Scientist: The target is carboxymuconolactone decarboxylase from Brevundimonas: MPDAERAGRGAAYMATLDPGLEGALRKGMAPIAPDFADMMVEFGYGEMMSRPGLDPKSRQMVTLGALAALGHPVDQLKGHINGALSVGVTPAEIVEALMQVALYAGFPAATNALRVAKRVFADRGVSPLPATGEL

The starting binder is a nanobody: QVQLQESGGGVVGPGGSLRLACAFSGRTSNIWLMAWFRQTPGEERDFVAAILWSIGKASYGDFVEGRFTITRDNAKNTVNLQMNFLKPEDTADYYCAAFVSGGPDEPSDYWGQGTQVTVSS

Predicted structure:
């Protein structure tokens, strides 16, 4: 696949997650590794995430599980929880994915990830729990 | 297979408006994103606007600066790009694209033939 088409597809994909995502990435990498930003946009988003074998919501769920299990990339986890909401993953689905992490990476990793999600939900004004009276 | 056809291009003066339309058909159930791109000769295609098909959420490239609006009509399988306050820099071929999630043996995207927008001083 030509790099120019991957760049365009990557830009479109990133915009669906967070309209400022590509700009922030390129600005952050420009003084140290501008080619790395190109790689992330073109290969990461334009090729890997855009592969037609898995739907975009499912791809976000895999991403959340991986980041939660690593634990260290808290900013990336926060950003991708936001991105998951943007592509239609519900708060309840996010909680389910993060809870499942406990089975393979331990309760501390899952608990820390759930706390990050709680902050994102508060900032977005959403909840993973049913409204009063729906139970 | 998804077929796309753009329309609505033309020539306008600076500050003018145009409305582009993209009609799409075929196996459309796996489309998750509809998008507009533009290309000038000798340059790469630039992302202009996209709309998540399931929830109707729009996203835009930075250079749009609030001047363009992407909308959808699910009943007609069309996507529109309203372009206002056009500048000479907006002169390009505009392409509609459908991004799909139909399986590992399907291409990731389909493209229309493009429609020319010319903003002349």
């Amino acid at each position: 696949m030509p790099d120019a088409e991957r760049a365009g597809r990557g830009a479109a994909y990133m915009a669906t997650l967070d309209p400022g995502l590509e700009g922030a990435l390129r600005k952050g990498m420009a003084p140290i590794a501008p080619d790395f930003a190109d790689m992330m946009v073109e290969f990461g988003y334009g090729e890997m995430m855009s592969r037609p074998g898995l739907d975009p919501k499912s791809r976000q769920m895999v991403t959340l599980g991986a980041l939660a299990a690593l634990g260290h990339p808290v900013d990336q986890l926060k950003g991708h929880i936001n991105g998951a909401l943007s592509v239609g993953v519900t708060p309840a689905e996010i909680v389910e994915a993060l809870m499942q992490v406990a089975l393979y990476a331990g309760f501390p990793a899952a608990t820390n990830a759930l706390r990050v999600a709680k902050r994102v939900f508060a900032d977005r004004g959403v909840s993973p729990l049913p409204a009063t009276g729906e139970l | 297979q998804v077929q796309l056809q753009e329309s609505g291009g033309g020539v306008v003066g600076p500050g003018g408006s145009l409305r582009l339309a993209c009609a799409f058909s075929g196996r459309t159930s796996n489309i998750w994103l509809m998008a507009w791109f533009r290309q000038t000769p000798g340059e790469e295609r630039d992302f202009v606007a996209a709309i998540l098909w399931s929830i109707g959420k729009a996203s835009y490239g930075d250079f749009v600066e609030g001047r363009f609006t992407i909308t959808r009509d699910n009943a007609k399988n069309t996507v529109n790009l309203q372009m206002n306050f056009l500048k000479p820099e907006d002169t390009a071929d505009y392409y509609c694209a459908a991004f799909v999630s139909g399986g590992p043996d399907e291409p990731s995207d389909y493209w229309g033939q493009g429609t020319q927008v010319t903003v002349s001083s």

Numbering each chain sequentially, without an antibody scheme, where do they meet?

Colleague: Every structure and effect on binding here is a model's prediction; nothing has been assayed. The site includes the target's helical stretch around Arg9 to Thr16, the segment from Ser50 to Pro56, and a helix end at Ser86 and Val87. The binder's CDR1 loop lies against target Tyr13, Thr16 and Pro56. CDR2 reaches from target Ala15 to Val87, and CDR3 meets target Arg9, Ala12, Pro52 and Asp55. Binder framework residues Phe37 and Phe47 also rest on that first helical stretch.

Scientist: Does p.Phe99Tyr+p.Pro104Thr+p.Asp109Gln bind less or more avidly than the start, our running best?

Colleague: Far less avidly, the model predicts. Originally, binder Phe99 lies against target Arg9 and Ala12, binder Pro104 grazes target Gly53, and binder Asp109 forms a salt bridge with that arginine. The mutant adds hydroxyls and removes a charge, but it cannot be placed reliably, so the cause is unclear.

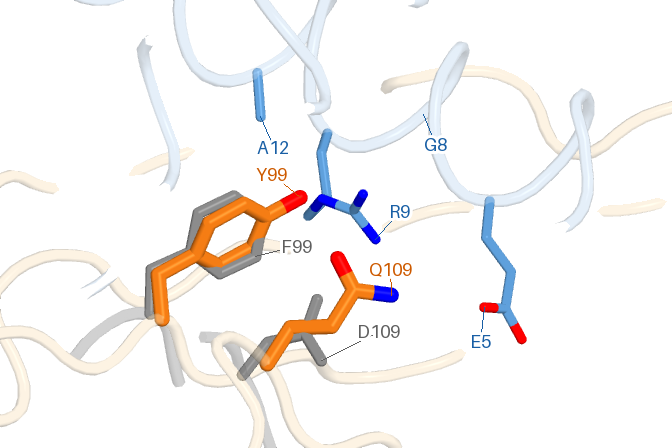
Binder p.Phe99Tyr+p.Asp109Gln near target Arg9 and Ala12, with old side chains gray, new ones orange and target residues blue. Each close-up shows one of several predicted models, with close polar atoms joined by dashes; only those that persist from model to model count as bonds in the text.

Scientist: Assuming p.Leu52Gln+p.Phe99Tyr+p.Ser101Tyr were built, would it beat the running best?

Colleague: Probably not; it is predicted to fall short. Binder Gln52 keeps leucine's contacts with target Thr16 and Val87 and adds a hydrogen bond to the Ser86 backbone. Binder Tyr99 keeps phenylalanine's partners, while Tyr101 extends from target Asp55 to Pro52 and Pro56. Binder Ser108 trades target Pro52 for a hydrogen bond to the Ser50 backbone. These contacts don't explain the decline, though burying polar groups may cost more than they return.

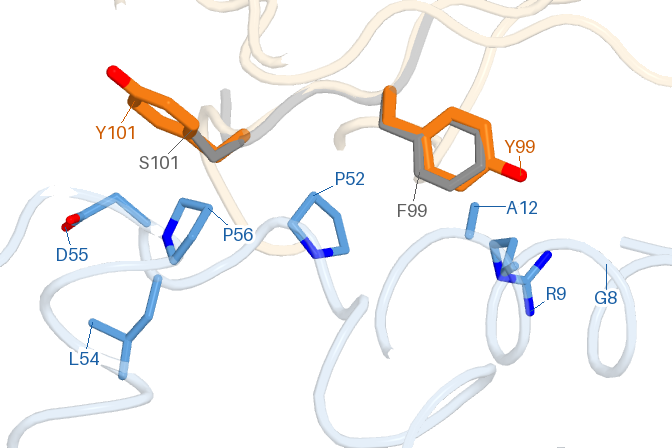
Binder p.Ser101Tyr+p.Phe99Tyr near target Arg9, Pro52, Asp55 and Pro56.

Scientist: Suppose I say p.Leu52Phe+p.Ser101Ala+p.Ser108Gln would impair recognition of the target. True?

Colleague: True, predicted recognition is severely impaired. Binder Leu52, against target Thr16 and Val87, and binder Ser108, against target Pro52, both grow, while binder Ser101 loses its hydroxyl beside target Asp55. Crowding is plausible, but there is no dependable structure to confirm it.

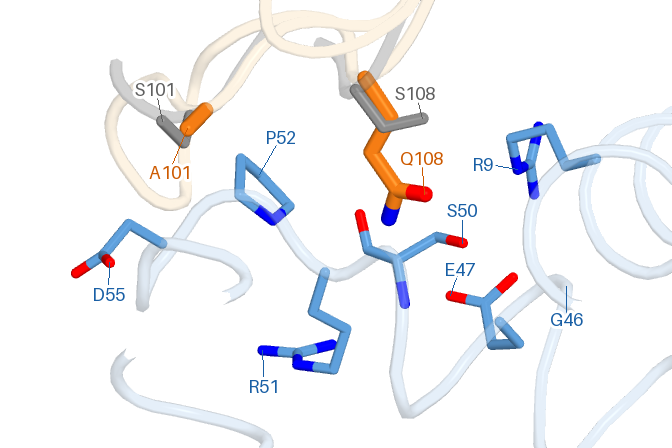
Binder p.Ser108Gln+p.Ser101Ala near target Ser50, Pro52 and Asp55.

Scientist: Would p.Gly102Asn+p.Pro107Ser+p.Asp109Gly disrupt binding?

Colleague: Yes, modelled binding is badly disrupted, with no clear docking arrangement. Binder Gly102 and Pro107 only brush target Pro52, but glycine permits unusual turns and proline restricts the backbone, so replacing them could reshape CDR3. Glycine at binder position 109 also leaves no side chain for target Arg9.

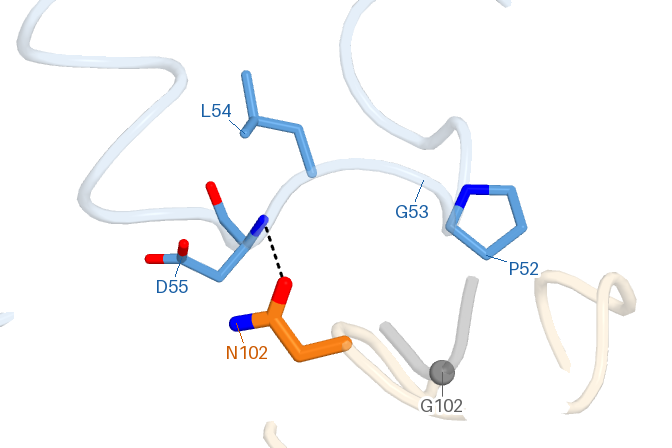
Binder p.Gly102Asn near target Pro52, Gly53 and Asp55.

Scientist: Could p.Ile55Leu+p.Ser108Thr cost the binder some of its grip?

Colleague: No, the predicted grip tightens, and this becomes the running best. Binder Ile55 hardly reaches target Ser86, whereas leucine, branching farther from the backbone, settles against target Val87. With threonine's extra methyl, binder position 108 shifts from target Pro52 to Arg9 and Ser50. A closer nonpolar fit may explain the gain, though neither replacement is tested alone.

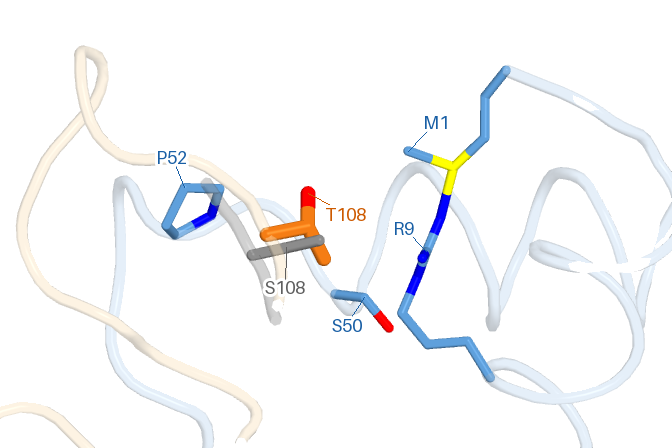
Binder p.Ser108Thr near target Arg9, Ser50 and Pro52.

Scientist: Does p.Leu33Ala+p.Gly103Ser+p.Glu106Asn bind less or more avidly than that new running best?

Colleague: Much less avidly, by prediction. Binder Leu33 normally touches target Thr16, while binder Gly103 makes a backbone hydrogen bond with target Pro52, which binder Glu106 skims. Alanine may leave a gap and serine may strain the turn, but the mutant's placement is too uncertain to tell.

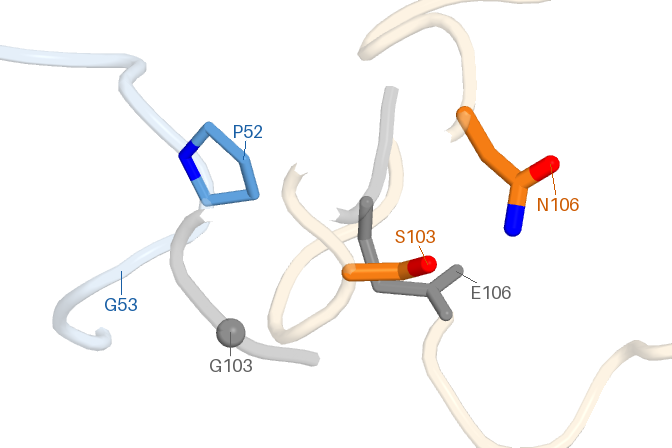
Binder p.Gly103Ser+p.Glu106Asn near target Pro52 and Gly53.

Scientist: If p.Leu55Asp+p.Gly102Ser were made, would it outdo the running best?

Colleague: Probably not; it is expected to fall far short, and its position on the target is unresolved. Aspartate puts a charge where binder Leu55 meets the nonpolar target Val87. In the running best, binder Gly102 also has a backbone hydrogen bond to target Pro52, which serine might distort. Either could be responsible.

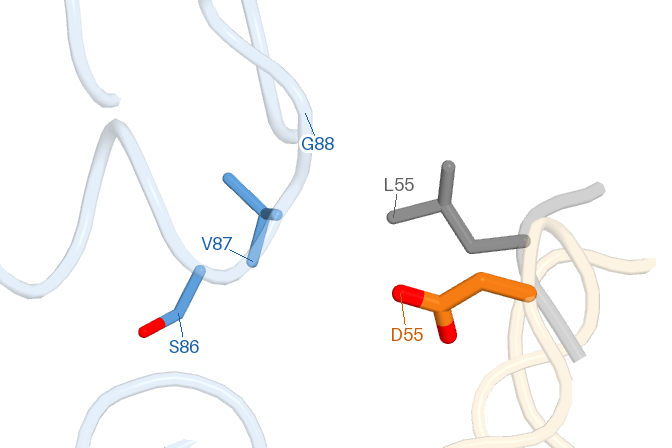
Binder p.Leu55Asp near target Ser86, Val87 and Gly88.

Scientist: True or false: p.Phe99Leu+p.Ser101Pro would impair recognition?

Colleague: True, computed recognition drops sharply. The binder loses the aromatic ring beside target Arg9 and Ala12, and the serine beside target Asp55 becomes a proline. That could constrain CDR3 awkwardly, although no trustworthy complex emerges to show it.

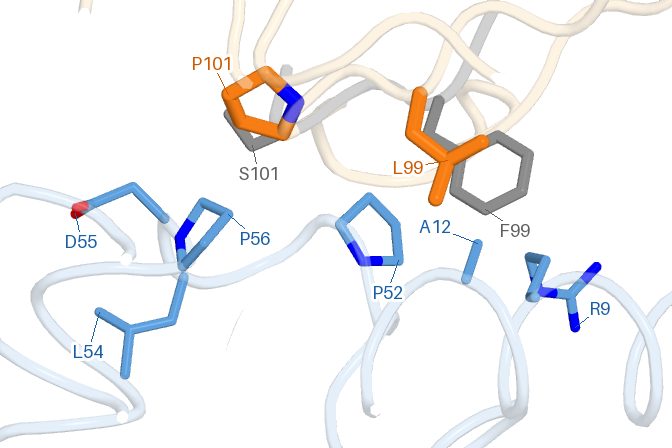
Binder p.Ser101Pro+p.Phe99Leu near target Arg9, Ala12 and Asp55.

Scientist: Would p.Leu33Ile+p.Phe99Trp+p.Gly103Ile disturb binding?

Colleague: Yes, predicted binding suffers heavily, and the new contacts are unknown. The binder's leucine against target Thr16 changes shape, and its ring against target Arg9 and Ala12 grows. Isoleucine also tolerates far fewer backbone angles than glycine, so it might spoil the hydrogen bond from binder position 103 to target Pro52.

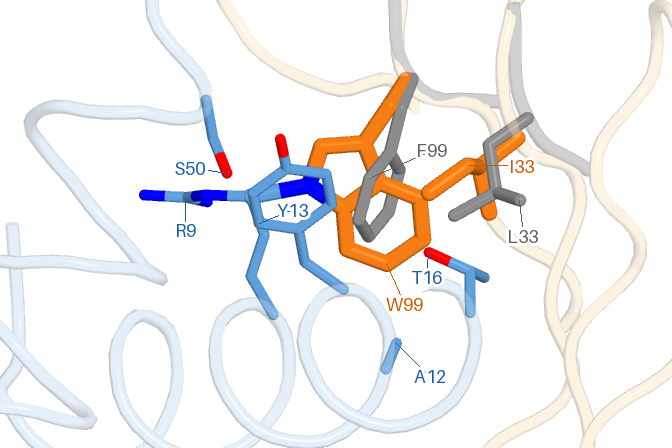
Binder p.Phe99Trp+p.Leu33Ile near target Arg9, Ala12 and Thr16.

Scientist: Could p.Leu33His+p.Leu52Pro+p.Gly103Glu cost some grip?

Colleague: Yes, the modelled grip loosens greatly. Binder Leu33 and Leu52 both lean on target Thr16, so a polar ring and a proline may undo that nonpolar patch. The binder also loses a glycine bonded to the backbone of target Pro52. With no settled structure, these remain inferences.

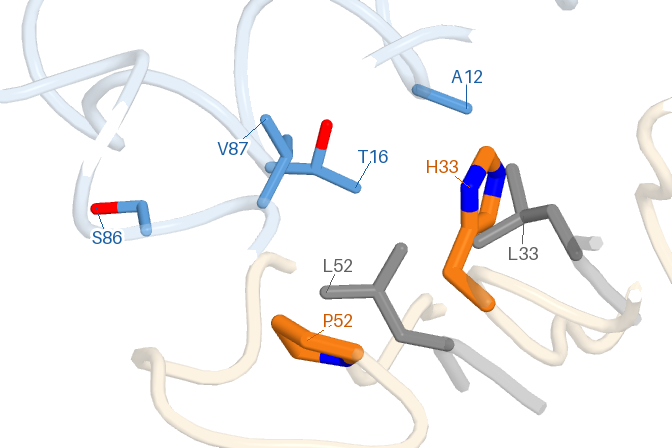
Binder p.Leu33His+p.Leu52Pro near target Ala12, Thr16 and Val87.

Scientist: Can you tell me whether p.Trp32Val+p.Lys57Tyr binds less or more avidly?

Colleague: Far less avidly in the model, which finds no convincing fit. The broad ring of binder Trp32 spans target Tyr13 and Pro56, a reach valine probably cannot match. Binder Lys57 hydrogen-bonds to target Ser86, and a stiffer tyrosine may not reproduce that.

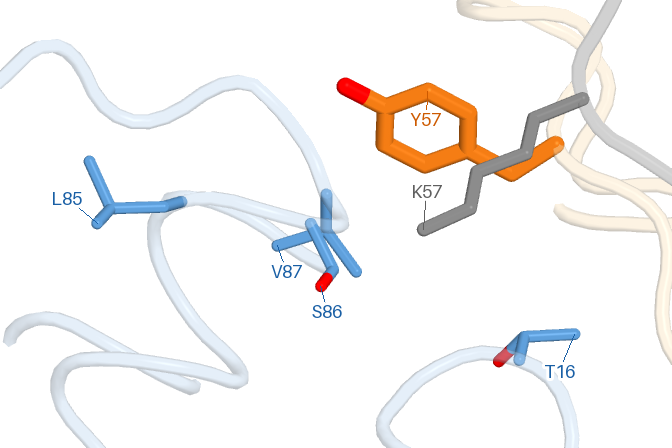
Binder p.Lys57Tyr near target Thr16, Ser86 and Val87.

Scientist: Once built, would p.Trp32Leu+p.Ser101Leu+p.Gly102Phe beat the running best?

Colleague: Probably not; the prediction puts it far behind. The binder loses bulk against target Tyr13 and Pro56 and gains it where serine meets target Asp55 and glycine bonds to target Pro52. That may leave a hollow in one place and a clash in another, though the bound arrangement is uncertain.

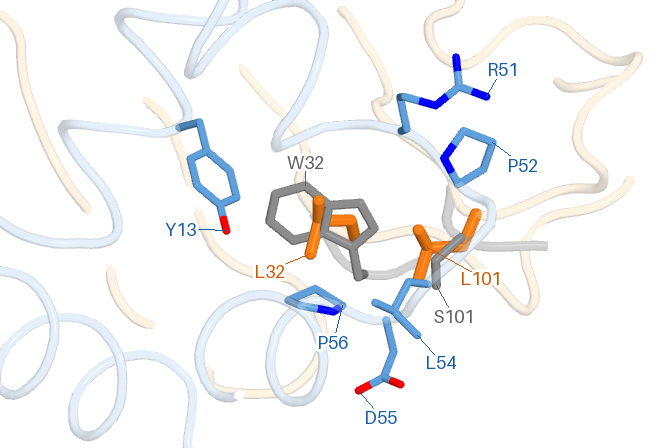
Binder p.Ser101Leu+p.Trp32Leu near target Tyr13, Asp55 and Pro56.

Scientist: Is it true that p.Phe99Tyr+p.Ser101Pro+p.Asp109Tyr would impair recognition?

Colleague: Yes, predicted recognition is greatly impaired. Binder residue 99 leaves target Arg9 and Ala12 for Ser50 and Pro56, hydrogen-bonding to the Ser50 backbone. Binder residue 101 moves from target Asp55 to Pro56, and binder Tyr109 touches target Arg9 without the salt bridge. Elsewhere, binder Trp32 exchanges target Tyr13 for target Lys57, binder Leu33 loses target Thr16, and binder Gly103 loses its bond to target Pro52. The interface seems to shift, with new contacts failing to make up for the old.

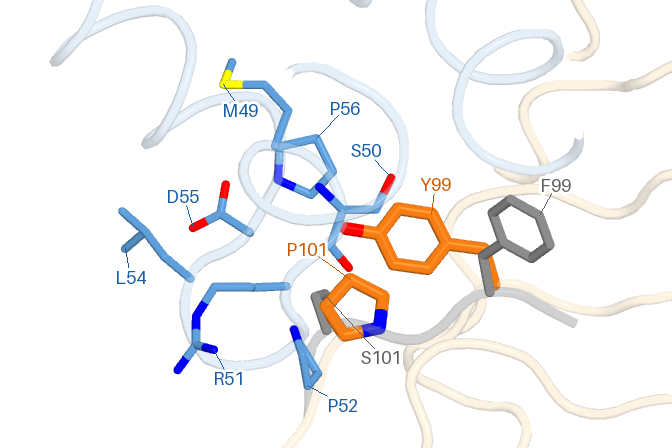
Binder p.Phe99Tyr+p.Ser101Pro near target Ser50, Pro52 and Pro56.

Scientist: Would p.Trp32Tyr+p.Lys57Arg+p.Phe99Tyr disrupt binding?

Colleague: Yes, severely, according to the model. The replacements look conservative: the binder keeps aromatic rings at the positions facing target Tyr13 and Arg9, and a positive charge at the one facing target Ser86. No reliable complex emerges, so contacts cannot explain the loss or single out a replacement.

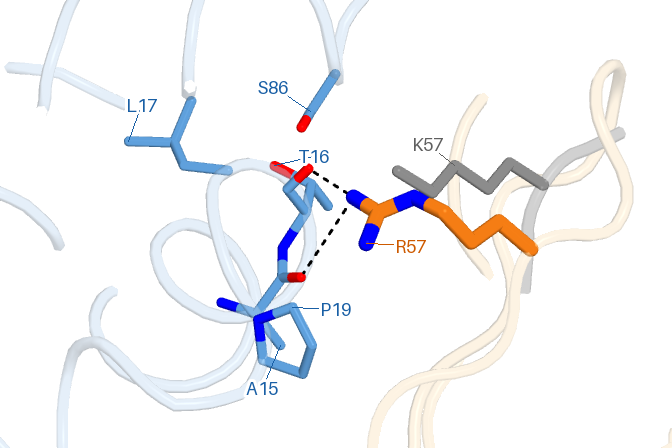
Binder p.Lys57Arg near target Thr16 and Ser86.

Scientist: Could p.Leu52Pro+p.Phe99Gln+p.Glu106Val weaken the binder's grip?

Colleague: Yes, the computed grip is far looser, with no well-defined placement. Proline could distort CDR2 where leucine meets target Thr16 and Val87, and glutamine brings a polar amide where phenylalanine meets target Arg9 and Ala12. Binder Glu106 only skims target Pro52, but its replacement may matter too.

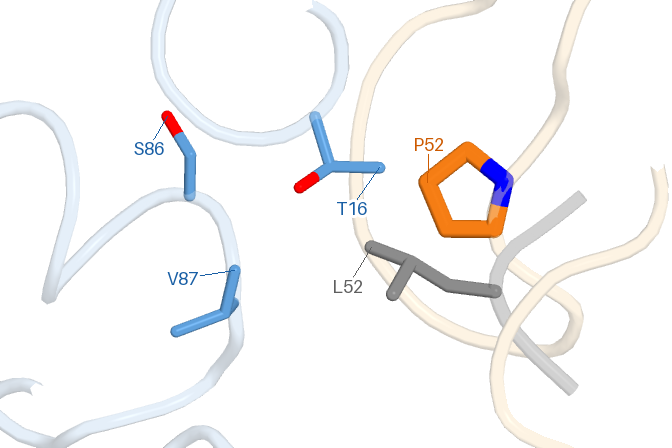
Binder p.Leu52Pro near target Thr16, Ser86 and Val87.

Scientist: Does p.Trp32Tyr+p.Val100Leu+p.Glu106Val bind less or more avidly than the running best?

Colleague: It is predicted to bind much less avidly. Binder Val100 and Glu106 have little contact with target Pro52 but may support the shape of CDR3. Tyrosine might also cover target Tyr13 and Pro56 less fully than tryptophan. The mutant's structure is too doubtful to decide.

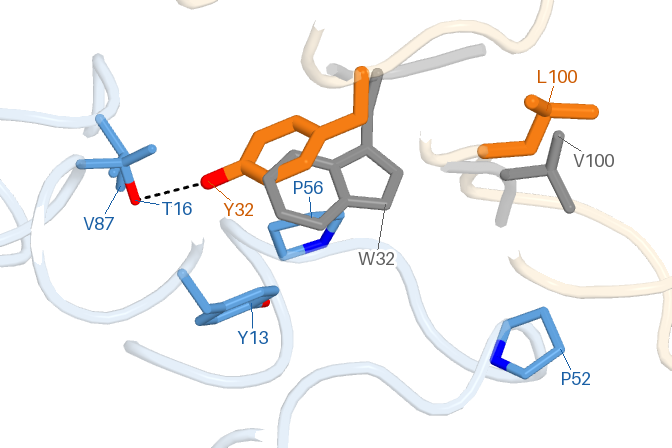
Binder p.Trp32Tyr+p.Val100Leu near target Tyr13, Pro52 and Pro56.

Scientist: Assuming p.Ser54Asp+p.Lys57Arg+p.Ser59Val were built, would it beat the running best?

Colleague: Most likely, yes; predicted binding improves, and it becomes the running best. Where binder Lys57 bonds to target Ser86, arginine's forked tip-bearing side chain hydrogen-bonds to the backbones of target Thr16 and Ser86. Binder Val59 gives up serine's bond to the backbone of target Ala15 but nestles against both Ala15 and Thr16. Binder position 54 has no lasting contact before or after, and binder Leu52 loses target Val87. Exposed carbonyls near helix ends generally suit arginine, yet it also appears in a much poorer mutant, so the credit belongs to the combination.

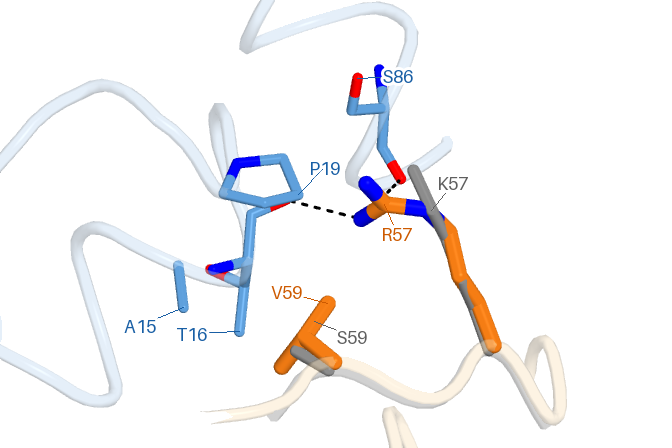
Binder p.Lys57Arg+p.Ser59Val near target Ala15, Thr16 and Ser86.

Scientist: Suppose I say p.Phe99Met+p.Thr108Ala+p.Asp109Ser would impair recognition. True?

Colleague: Not true; recognition is predicted to improve, and these replacements are kept. Binder Met99 retains target Arg9 but releases Ala12, which binder Leu33 picks up. Binder Ala108 keeps threonine's contacts with target Arg9 and Ser50. Binder Ser109 replaces the salt bridge with a hydrogen bond and close contact to that arginine, while binder Glu44 loses target Ala4. Slimmer side chains may fit together better around target Arg9, though the contacts alone don't establish why.

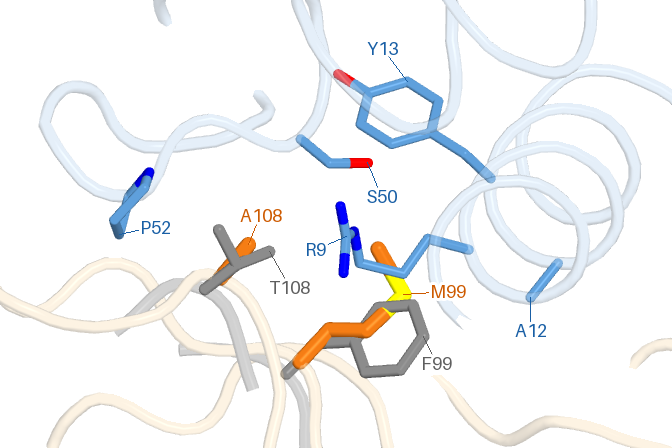
Binder p.Thr108Ala+p.Phe99Met near target Arg9, Ala12 and Ser50.

Scientist: Which design is best overall?

Colleague: That one, which is predicted to bind far better than the start. It carries p.Ser54Asp+p.Ile55Leu+p.Lys57Arg+p.Ser59Val+p.Phe99Met+p.Ser108Ala+p.Asp109Ser, and its interface is modelled with confidence. Its sequence is: QVQLQESGGGVVGPGGSLRLACAFSGRTSNIWLMAWFRQTPGEERDFVAAILWDLGRAVYGDFVEGRFTITRDNAKNTVNLQMNFLKPEDTADYYCAAMVSGGPDEPASYWGQGTQVTVSS

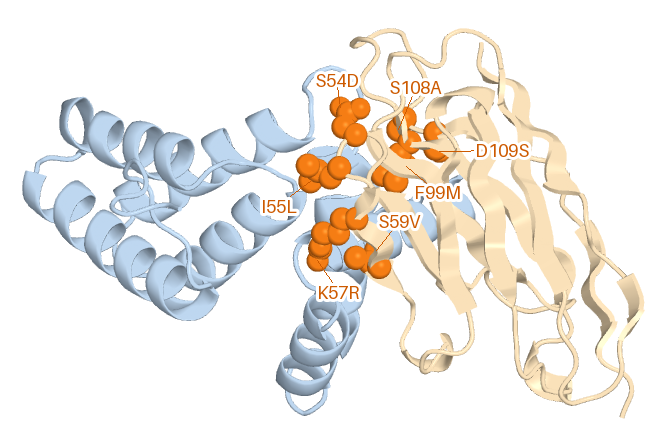
The whole final complex, with the target pale blue, the binder pale orange and side chains that differ from the start as orange spheres.

Scientist: So what does this target want from a binder?

Colleague: Every mutant combines replacements, so preferences at single positions are inferred. The predictions favor keeping binder Trp32 across target Tyr13 and Pro56, and binder Leu33 and Leu52 against target Thr16. In CDR2 they favor nonpolar Leu55 and Val59, facing target Val87 and Ala15 respectively, with binder Arg57 donating hydrogen bonds to the target's backbone.

In CDR3 they favor small Ser101 beside target Asp55, and binder Gly102 and Gly103 bonding backbone to backbone with target Pro52. Around target Arg9, they prefer flexible binder Met99 together with small Ala108 and Ser109, so a salt bridge appears dispensable.

They disfavor combinations that shrink binder Trp32, replace those glycines, put proline at binder position 52 or 101, put tyrosine or tryptophan at 99, or turn the contacting leucines polar.